The target was a bacterial L-rhamnose mutarotase.

Target sequence: MQKFGQVIRLKPEHYDEYVKAHAEVWPEVLAQIKASHIQNYSIFHHDGLLFAYFEYVGHDFEGDMAAMAADPITQKWWAWMKPMQQPLPEAGEAWWQNMEQVFELN

Starting minibinder sequence: SERERRREELLRQLREESAILAKLAAKNNPPLEIQERAEEVVKNQGGAAAEVARGVIATAQGIRAELFPKAAKVVAKRKEITAQIDALDQ

Folding the sequences together gives this model.
């Protein structure tokens, strides 16, 4: 199992729309996330930043992410979400910035 | 052991299929980027600019739609391989 923490900025004018959309995430988007072996996926917001946490329990993370990216409904969801978000400068092409895990208690 | 060798072969096959998905994603990315820029024009502008942008969106969607059946076949094969790995791990 791998743990991921990610951060991206949410544009302040899009806060209400973003929160409303995530109250009713499309069922096919949720199904694709589960099919990609992701669990305990949460997104938190504070002061214009979105913090994501999830766990990966599959065999091939890059392949499961490629499968998610190839899903047409997921592509439509991302096309709606991305204009509301602003990648951090250090994220480069990744969009969400991966954060270093500095502590764990099991 | 024979189980470990079989498991390693299935993982190799899984990675091979994942590389095919990555190549399909690389083919999808240029028309996706064009579509995203054109959708922004439709959102923010009207008139002739929006009409031209809607034509661009339709063309980009057509290119990407040719890739979807190919990606779906690879995704289905990856699910089959994953199920075989999971069966070995039980």
């Amino acid at each position: 199992m791998q743990k991921f923490g990610q951060v991206i900025r949410l544009k302040p004018e899009h806060y209400d729309e973003y929160v409303k959309a995530h109250a009713e995430v499309w069922p096919e988007v949720l199904a694709q996330i589960k099919a990609s072996h992701i669990q305990n996926y949460s997104i938190f917001h504070h002061d214009g930043l979105l913090f994501a946490y999830f766990e990966y329990v599959g065999h091939d993370f890059e392949g499961d992410m490629a499968a998610m990216a190839a899903d047409p409904i997921t592509q439509k969801w991302w096309a709606w979400m991305k204009p509301m978000q602003q990648p951090l400068p250090e994220a480069g092409e990744a969009w969400w910035q991966n954060m270093e895990q500095v502590f764990e208690l099991n | 052991s024979e189980r470990e060798r079989r498991r390693e072969e299935l993982l190799r096959q899984l990675r091979e299929e994942s590389a095919i998905l990555a190549k399909l994603a690389a083919k999808n990315n240029p028309p996706l980027e064009i579509q995203e820029r054109a959708e922004e024009v439709v959102k923010n502008q009207g008139g002739a600019a929006a009409e031209v942008a809607r034509g661009v969106i339709a063309t980009a969607q057509g290119i990407r739609a040719e890739l979807f059946p190919k990606a779906a076949k690879v995704v289905a094969k990856r699910k089959e391989i994953t199920a075989q790995i999971d069966a070995l791990d039980q």

All structures and binding effects described here were computed, and none were measured.

## Variant 1: position 21

With L to Y at position 21, the binder was predicted to grip the target far worse. In the starting design, L21 on the binder's first helix lay against A66 and A67 on a target helix. With tyrosine there, no reliable complex was modelled. Alanines offer a close, nonpolar surface that suits leucine, and a long ring tipped with a hydroxyl may not have fitted. The starting design remained the template, the best design so far and the base for the next edit.

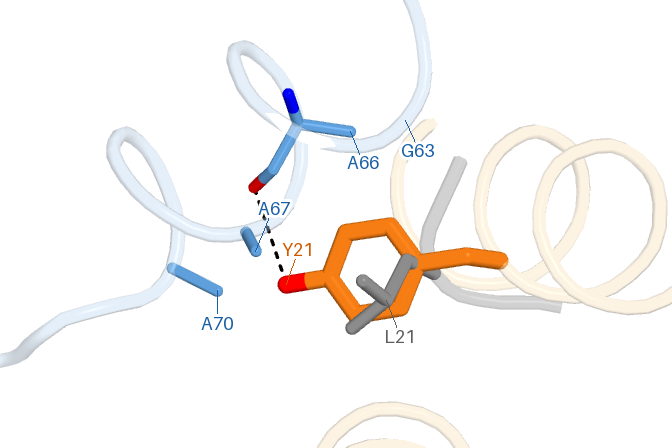
L to Y at position 21 beside target G63, A66, A67 and A70, with the old side chain in gray, the new one in orange and target residues in blue. The close-ups each come from a single predicted structure, whose polar contacts are dashed; the description keeps to bonds found in a majority of the models.

## Variant 2: position 68

F to Q at position 68 came out as a winner for predicted binding. F68, on the binder's second helix, had rested against target P72, and glutamine kept that contact. Elsewhere, binder R78 gained a hydrogen bond to the backbone of target G63. A slimmer, more flexible side chain may have let the binder settle more closely than the ring allowed. This variant became the template.

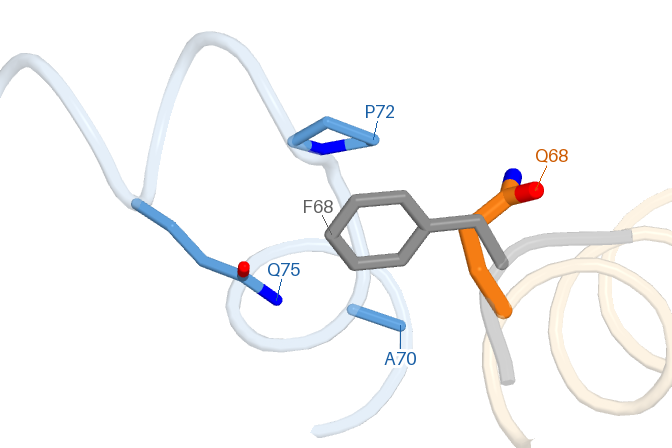
F to Q at position 68, with target A70, P72 and Q75.

## Variant 3: position 68

The next edit was Q to Y at position 68, and the result was a looser predicted binder than the template. Tyrosine still touched target P72, and it also lay against target Q75 and hydrogen-bonded to it. However, the bond from binder R78 to the target's G63 backbone disappeared. Both aromatic residues tried here lacked that bond, suggesting that a ring shifted the binder enough to outweigh any local gain. Q68 was kept.

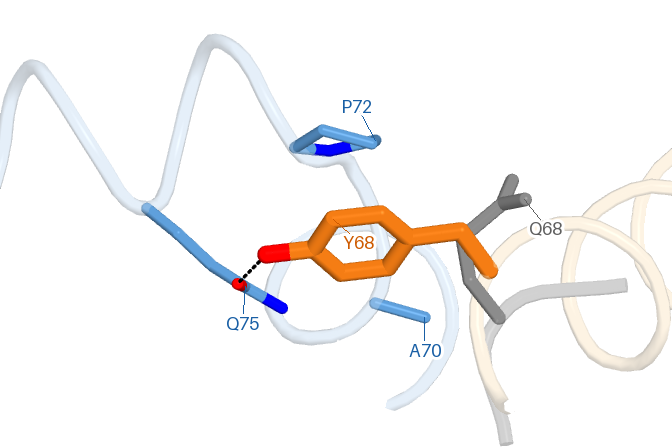
Q to Y at position 68, with target A70, P72 and Q75.

## Variant 4: position 22

A to M at position 22 likely left complex formation about the same. A22, on the first helix, had made no lasting contact, whereas methionine reached target E62. Binder E36 also formed a salt bridge with target K82. Neither addition brought a predicted benefit, perhaps because contacts with flexible, charged side chains bury little nonpolar surface. The template was unchanged.

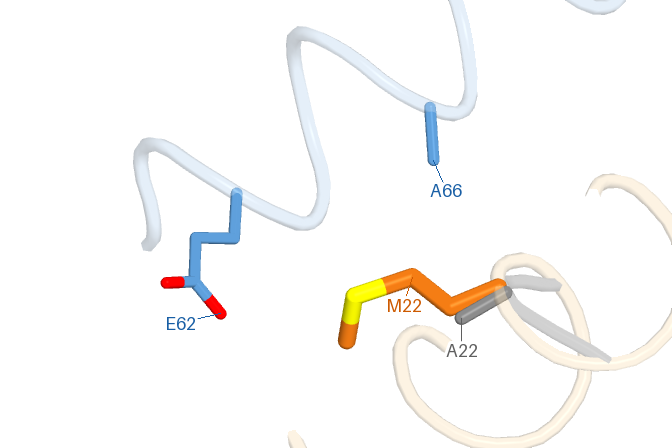
A to M at position 22, with target E62 and A66.

## Variant 5: position 86

The D to N edit at position 86 compromised predicted affinity. D86, near the end of the binder's second helix, had hydrogen-bonded to H59 in a target loop, and asparagine did too, so the contacts alone did not explain the loss. The two side chains are similar in size, but aspartate carries a negative charge, which may have made it the stronger partner for histidine. D86 stayed.

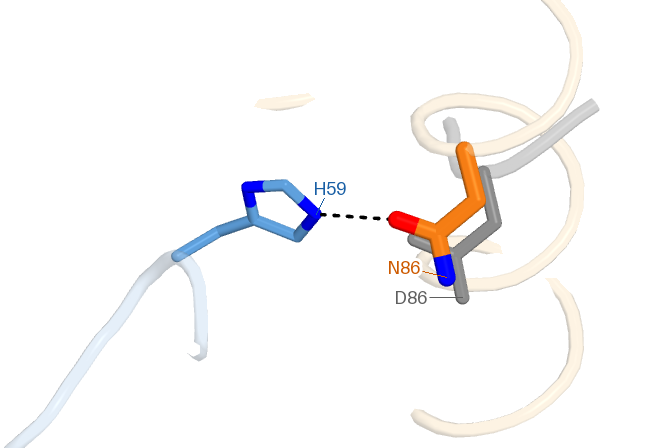
D to N at position 86, with target H59.

## Variant 6: position 25

With A to V at position 25, the modelled binder held the target better. A25 had made no consistent contact, while valine reached target A69 and A70. Position 25 lies one helical turn beyond binder L21, so the edit extended the nonpolar contact along the same alanine-rich target helix. Valine's extra methyl groups probably filled a shallow gap there. V25 was carried into the new template.

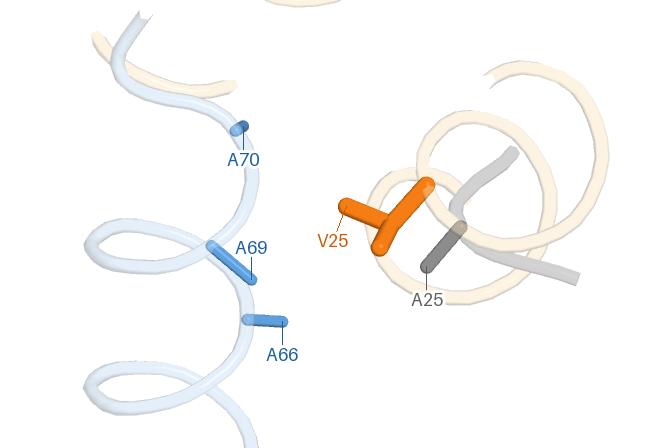
A to V at position 25, with target A66, A69 and A70.

## Variant 7: positions 22, 36 and 40

A to M at position 22, E to N at position 36 and E to R at position 40 together counted as a win for predicted binding. M22 lay against target E62, where alanine had only grazed target A66. N36 retained the contact that E36 had made with target A79. E40 had not engaged the target steadily, but arginine hydrogen-bonded to the A79 backbone and rested against target P83. Binder L11 also met target H59 and binder V25 added target A66, while binder Q68 left target P72.

Arginine's length suits reaching a backbone carbonyl, and removing two negative charges may have helped near the target's acidic residues. No single edit could be credited, and M22 alone had been neutral on an earlier template. All three were carried forward.

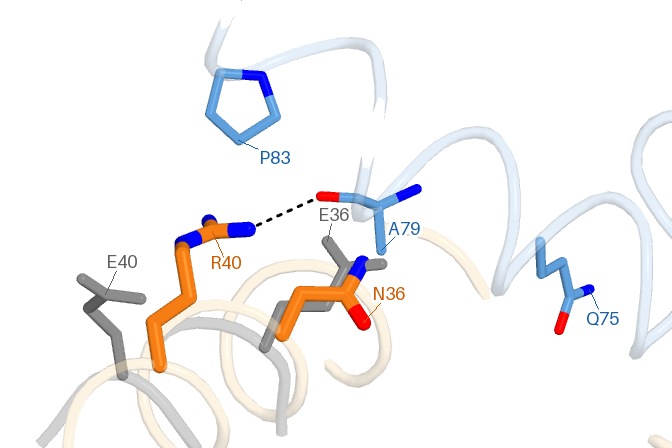
E to N at position 36 and E to R at position 40, with target Q75, A79 and P83.

## Variant 8: positions 11, 28 and 78

This variant combined L to D at position 11, N to Y at position 28 and R to V at position 78, and it was a far looser predicted binder than the template. No dependable binding arrangement emerged. Binder L11 had touched target H59, and binder N28 had only brushed target Q75. Binder R78 had formed salt bridges with target D60 and D64, besides lying against G63 and bonding to its backbone. Valine has neither the reach nor the charge for that role, making it a plausible cause, although the edits were not separated. None was kept.

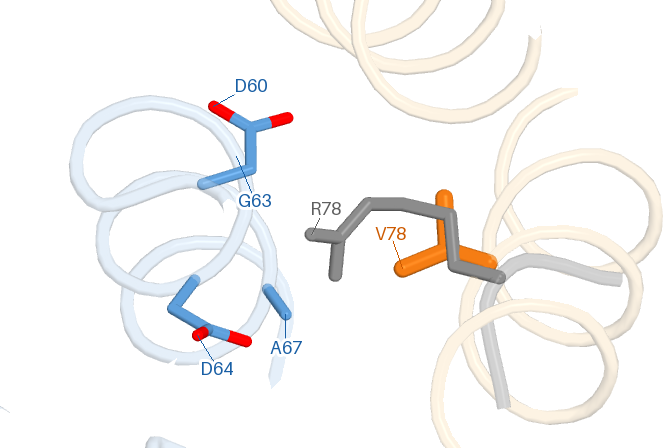
R to V at position 78, laid onto the earlier design's pose, with target D60, G63, D64 and A67.

## Variant 9: positions 21, 25 and 86

L to E at position 21, V to I at position 25 and D to F at position 86 were predicted to disfavor complex formation strongly. The variant could not be placed on the target with confidence. Binder L21 and V25 had covered target A66, A67, A69 and A70 between them, and binder D86 had bonded to target H59. Glutamate would put a charge against the alanines, isoleucine would add bulk, and phenylalanine could not replace the hydrogen bond. Any of these could have contributed, and the template stood.

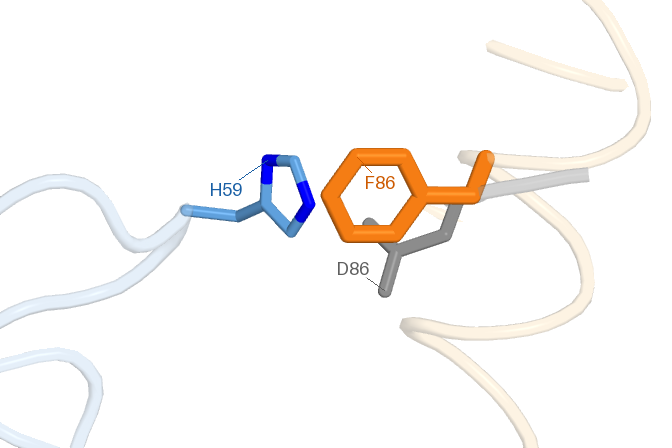
D to F at position 86, laid onto the earlier design's pose, with target H59.

## Variant 10: position 40

The R to V edit at position 40 largely spared predicted affinity. Valine lost arginine's hydrogen bond to the target A79 backbone and its contact with target P83, and binder N36 also let go of A79. These contacts therefore seemed to contribute little, and the gain in variant 7 probably did not depend on arginine's own interactions. With no improvement, the template retained R40.

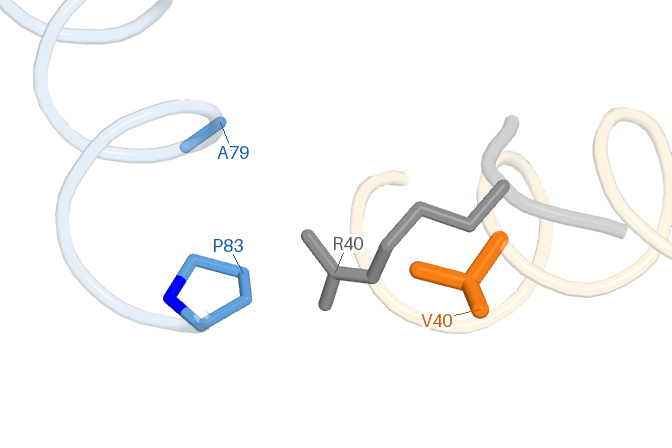
R to V at position 40, with target A79 and P83.

## Variant 11: positions 11, 32 and 85

With L to N at position 11, L to T at position 32 and I to S at position 85, the predicted grip on the target was much worse. There was no trustworthy model of the complex. Binder L11 and I85 had both leaned on target H59, and binder L32 on target Q75. Each edit replaced a nonpolar side chain with a smaller, more polar one, which may have stripped away interface surface or loosened the binder's helices. Their separate effects were unknown, and all were dropped.

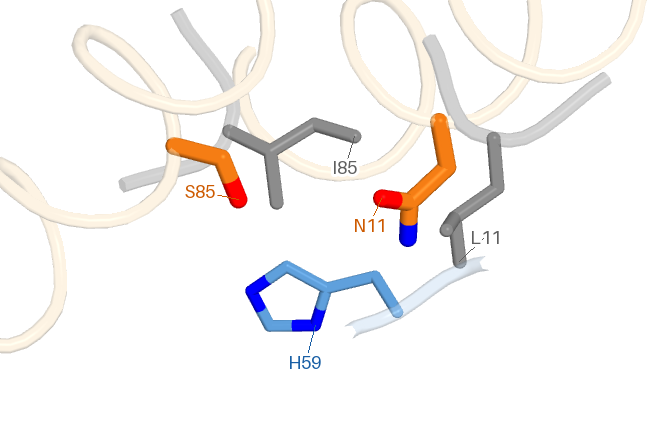
I to S at position 85 and L to N at position 11, with target H59.

## Variant 12: position 22

M to K at position 22 was neutral for predicted binding. Methionine had lain alongside target E62, and lysine formed a salt bridge with it instead. The charges were complementary, but a salt bridge open to water often gains little, since both partners are already well solvated. M22 remained in the template.

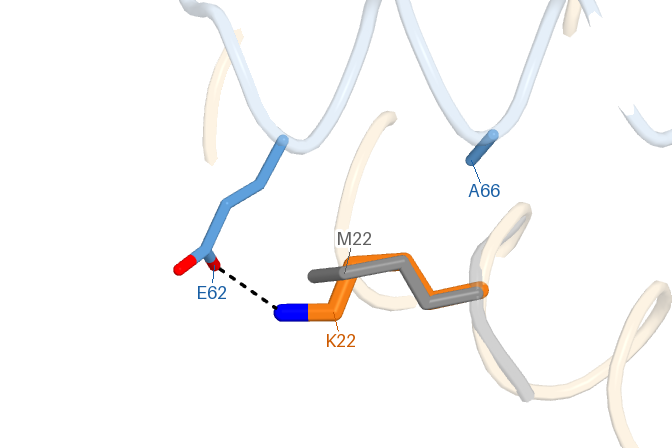
M to K at position 22, with target E62 and A66.

## Variant 13: position 32

Here the edit was L to F at position 32, and the binder was predicted to be about as tight as the template. Leucine, on the first helix, had touched target Q75, and the larger ring spread to target W78 and A79 as well. Binder E33 gained a salt bridge with target K82 and binder Q68 returned to target P72, but binder R40 lost its bond to the A79 backbone. The site apparently had room for a ring without rewarding it. L32 was retained.

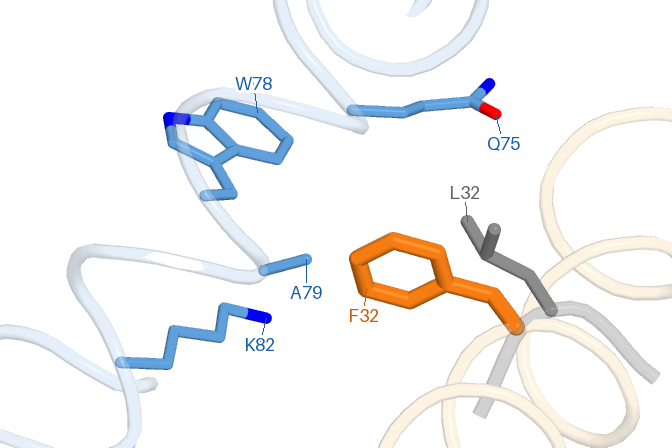
L to F at position 32, with target Q75, W78, A79 and K82.

## Variant 14: position 15

R to H at position 15 likely made little difference to complex formation. Arginine, on the first helix, had only skimmed target D60, while histidine sat against it. Binder L11 lost contact with target H59, and binder R40 lost its bond to the target A79 backbone. Since R15 had hardly engaged D60, giving up its charge probably cost little. The edit was not adopted.

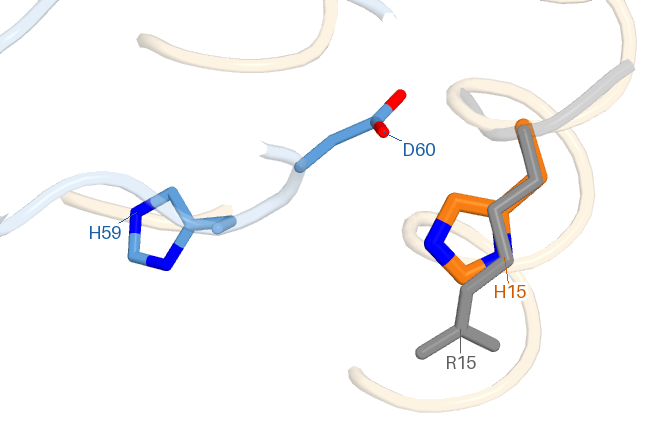
R to H at position 15, with target H59 and D60.

## Variant 15: position 22

The M to F edit at position 22 left predicted affinity roughly unchanged. Phenylalanine kept methionine's contact with target E62 and extended to target G63 and A66, while binder L11 came away from target H59. Alanine, lysine and phenylalanine had each performed about like methionine, suggesting a tolerant position at the rim of the interface. The template kept M22.

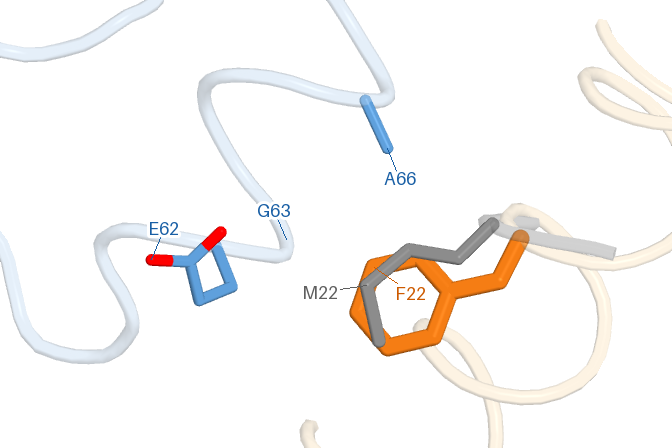
M to F at position 22, with target E62, G63 and A66.

## Variant 16: positions 21, 32 and 64

With L to R at position 21, L to Y at position 32 and R to H at position 64, the binder was expected to hold the target far more weakly. No convincing bound structure was obtained. Binder L21 had covered target A66 and A67, while binder L32 had touched target Q75 and binder R64 had hydrogen-bonded to it. A long, charged arginine against the alanines was a likely problem, given that every variant replacing L21 fared badly. The shorter histidine might also have fallen short of Q75. The edits were not tested separately, and none was kept.

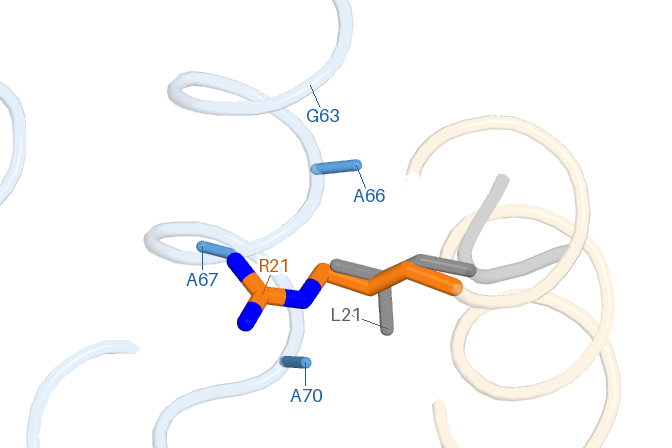
L to R at position 21, with target G63, A66, A67 and A70.

## The resulting design and what the predictions favored

The best design overall was variant 7. It carried A to M at position 22, A to V at position 25, E to N at position 36, E to R at position 40 and F to Q at position 68. Its interface was modelled with confidence, and it was predicted to bind far better than the starting design.

Final sequence: SERERRREELLRQLREESAILMKLVAKNNPPLEIQNRAERVVKNQGGAAAEVARGVIATAQGIRAELQPKAAKVVAKRKEITAQIDALDQ

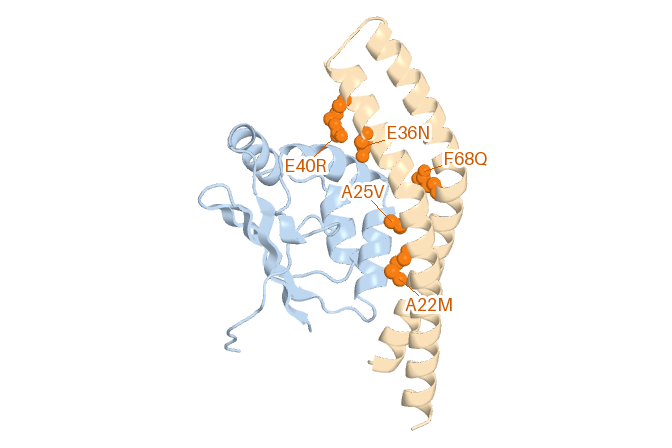
The whole final complex, with the target in pale blue, the binder in pale orange and side chains that differ from the start as orange spheres.

The predictions favored moderately sized nonpolar side chains against the target's A66, A67, A69 and A70. Leucine at binder position 21 and valine at 25 served this role, alongside V75, which was never varied. At binder position 68, glutamine was preferred to either aromatic residue.

Around target H59, D60 and D64, the favored design mixed charged and nonpolar contacts. Binder D86 bonded to H59 and did better than its neutral counterpart, with L11 and I85 against the same histidine. Binder R78 bridged the two aspartates, while L14 and S18 also met D60. Farther along, binder L32 and R64 engaged target Q75. Support for L11, R64, R78 and I85 came only from combined edits, and L14 and S18 were untested.

Binder positions 15, 22 and 40 tolerated the single edits tried, as did 32 with phenylalanine, and extra contacts at these sites brought no predicted gain. The changes to avoid were a bulky ring at position 21 or 68 and loss of the charge at 86. With less certainty, the predictions also argued against a charge at 21, loss of arginine at 78, and small polar replacements for the nonpolar residues facing target H59 and Q75.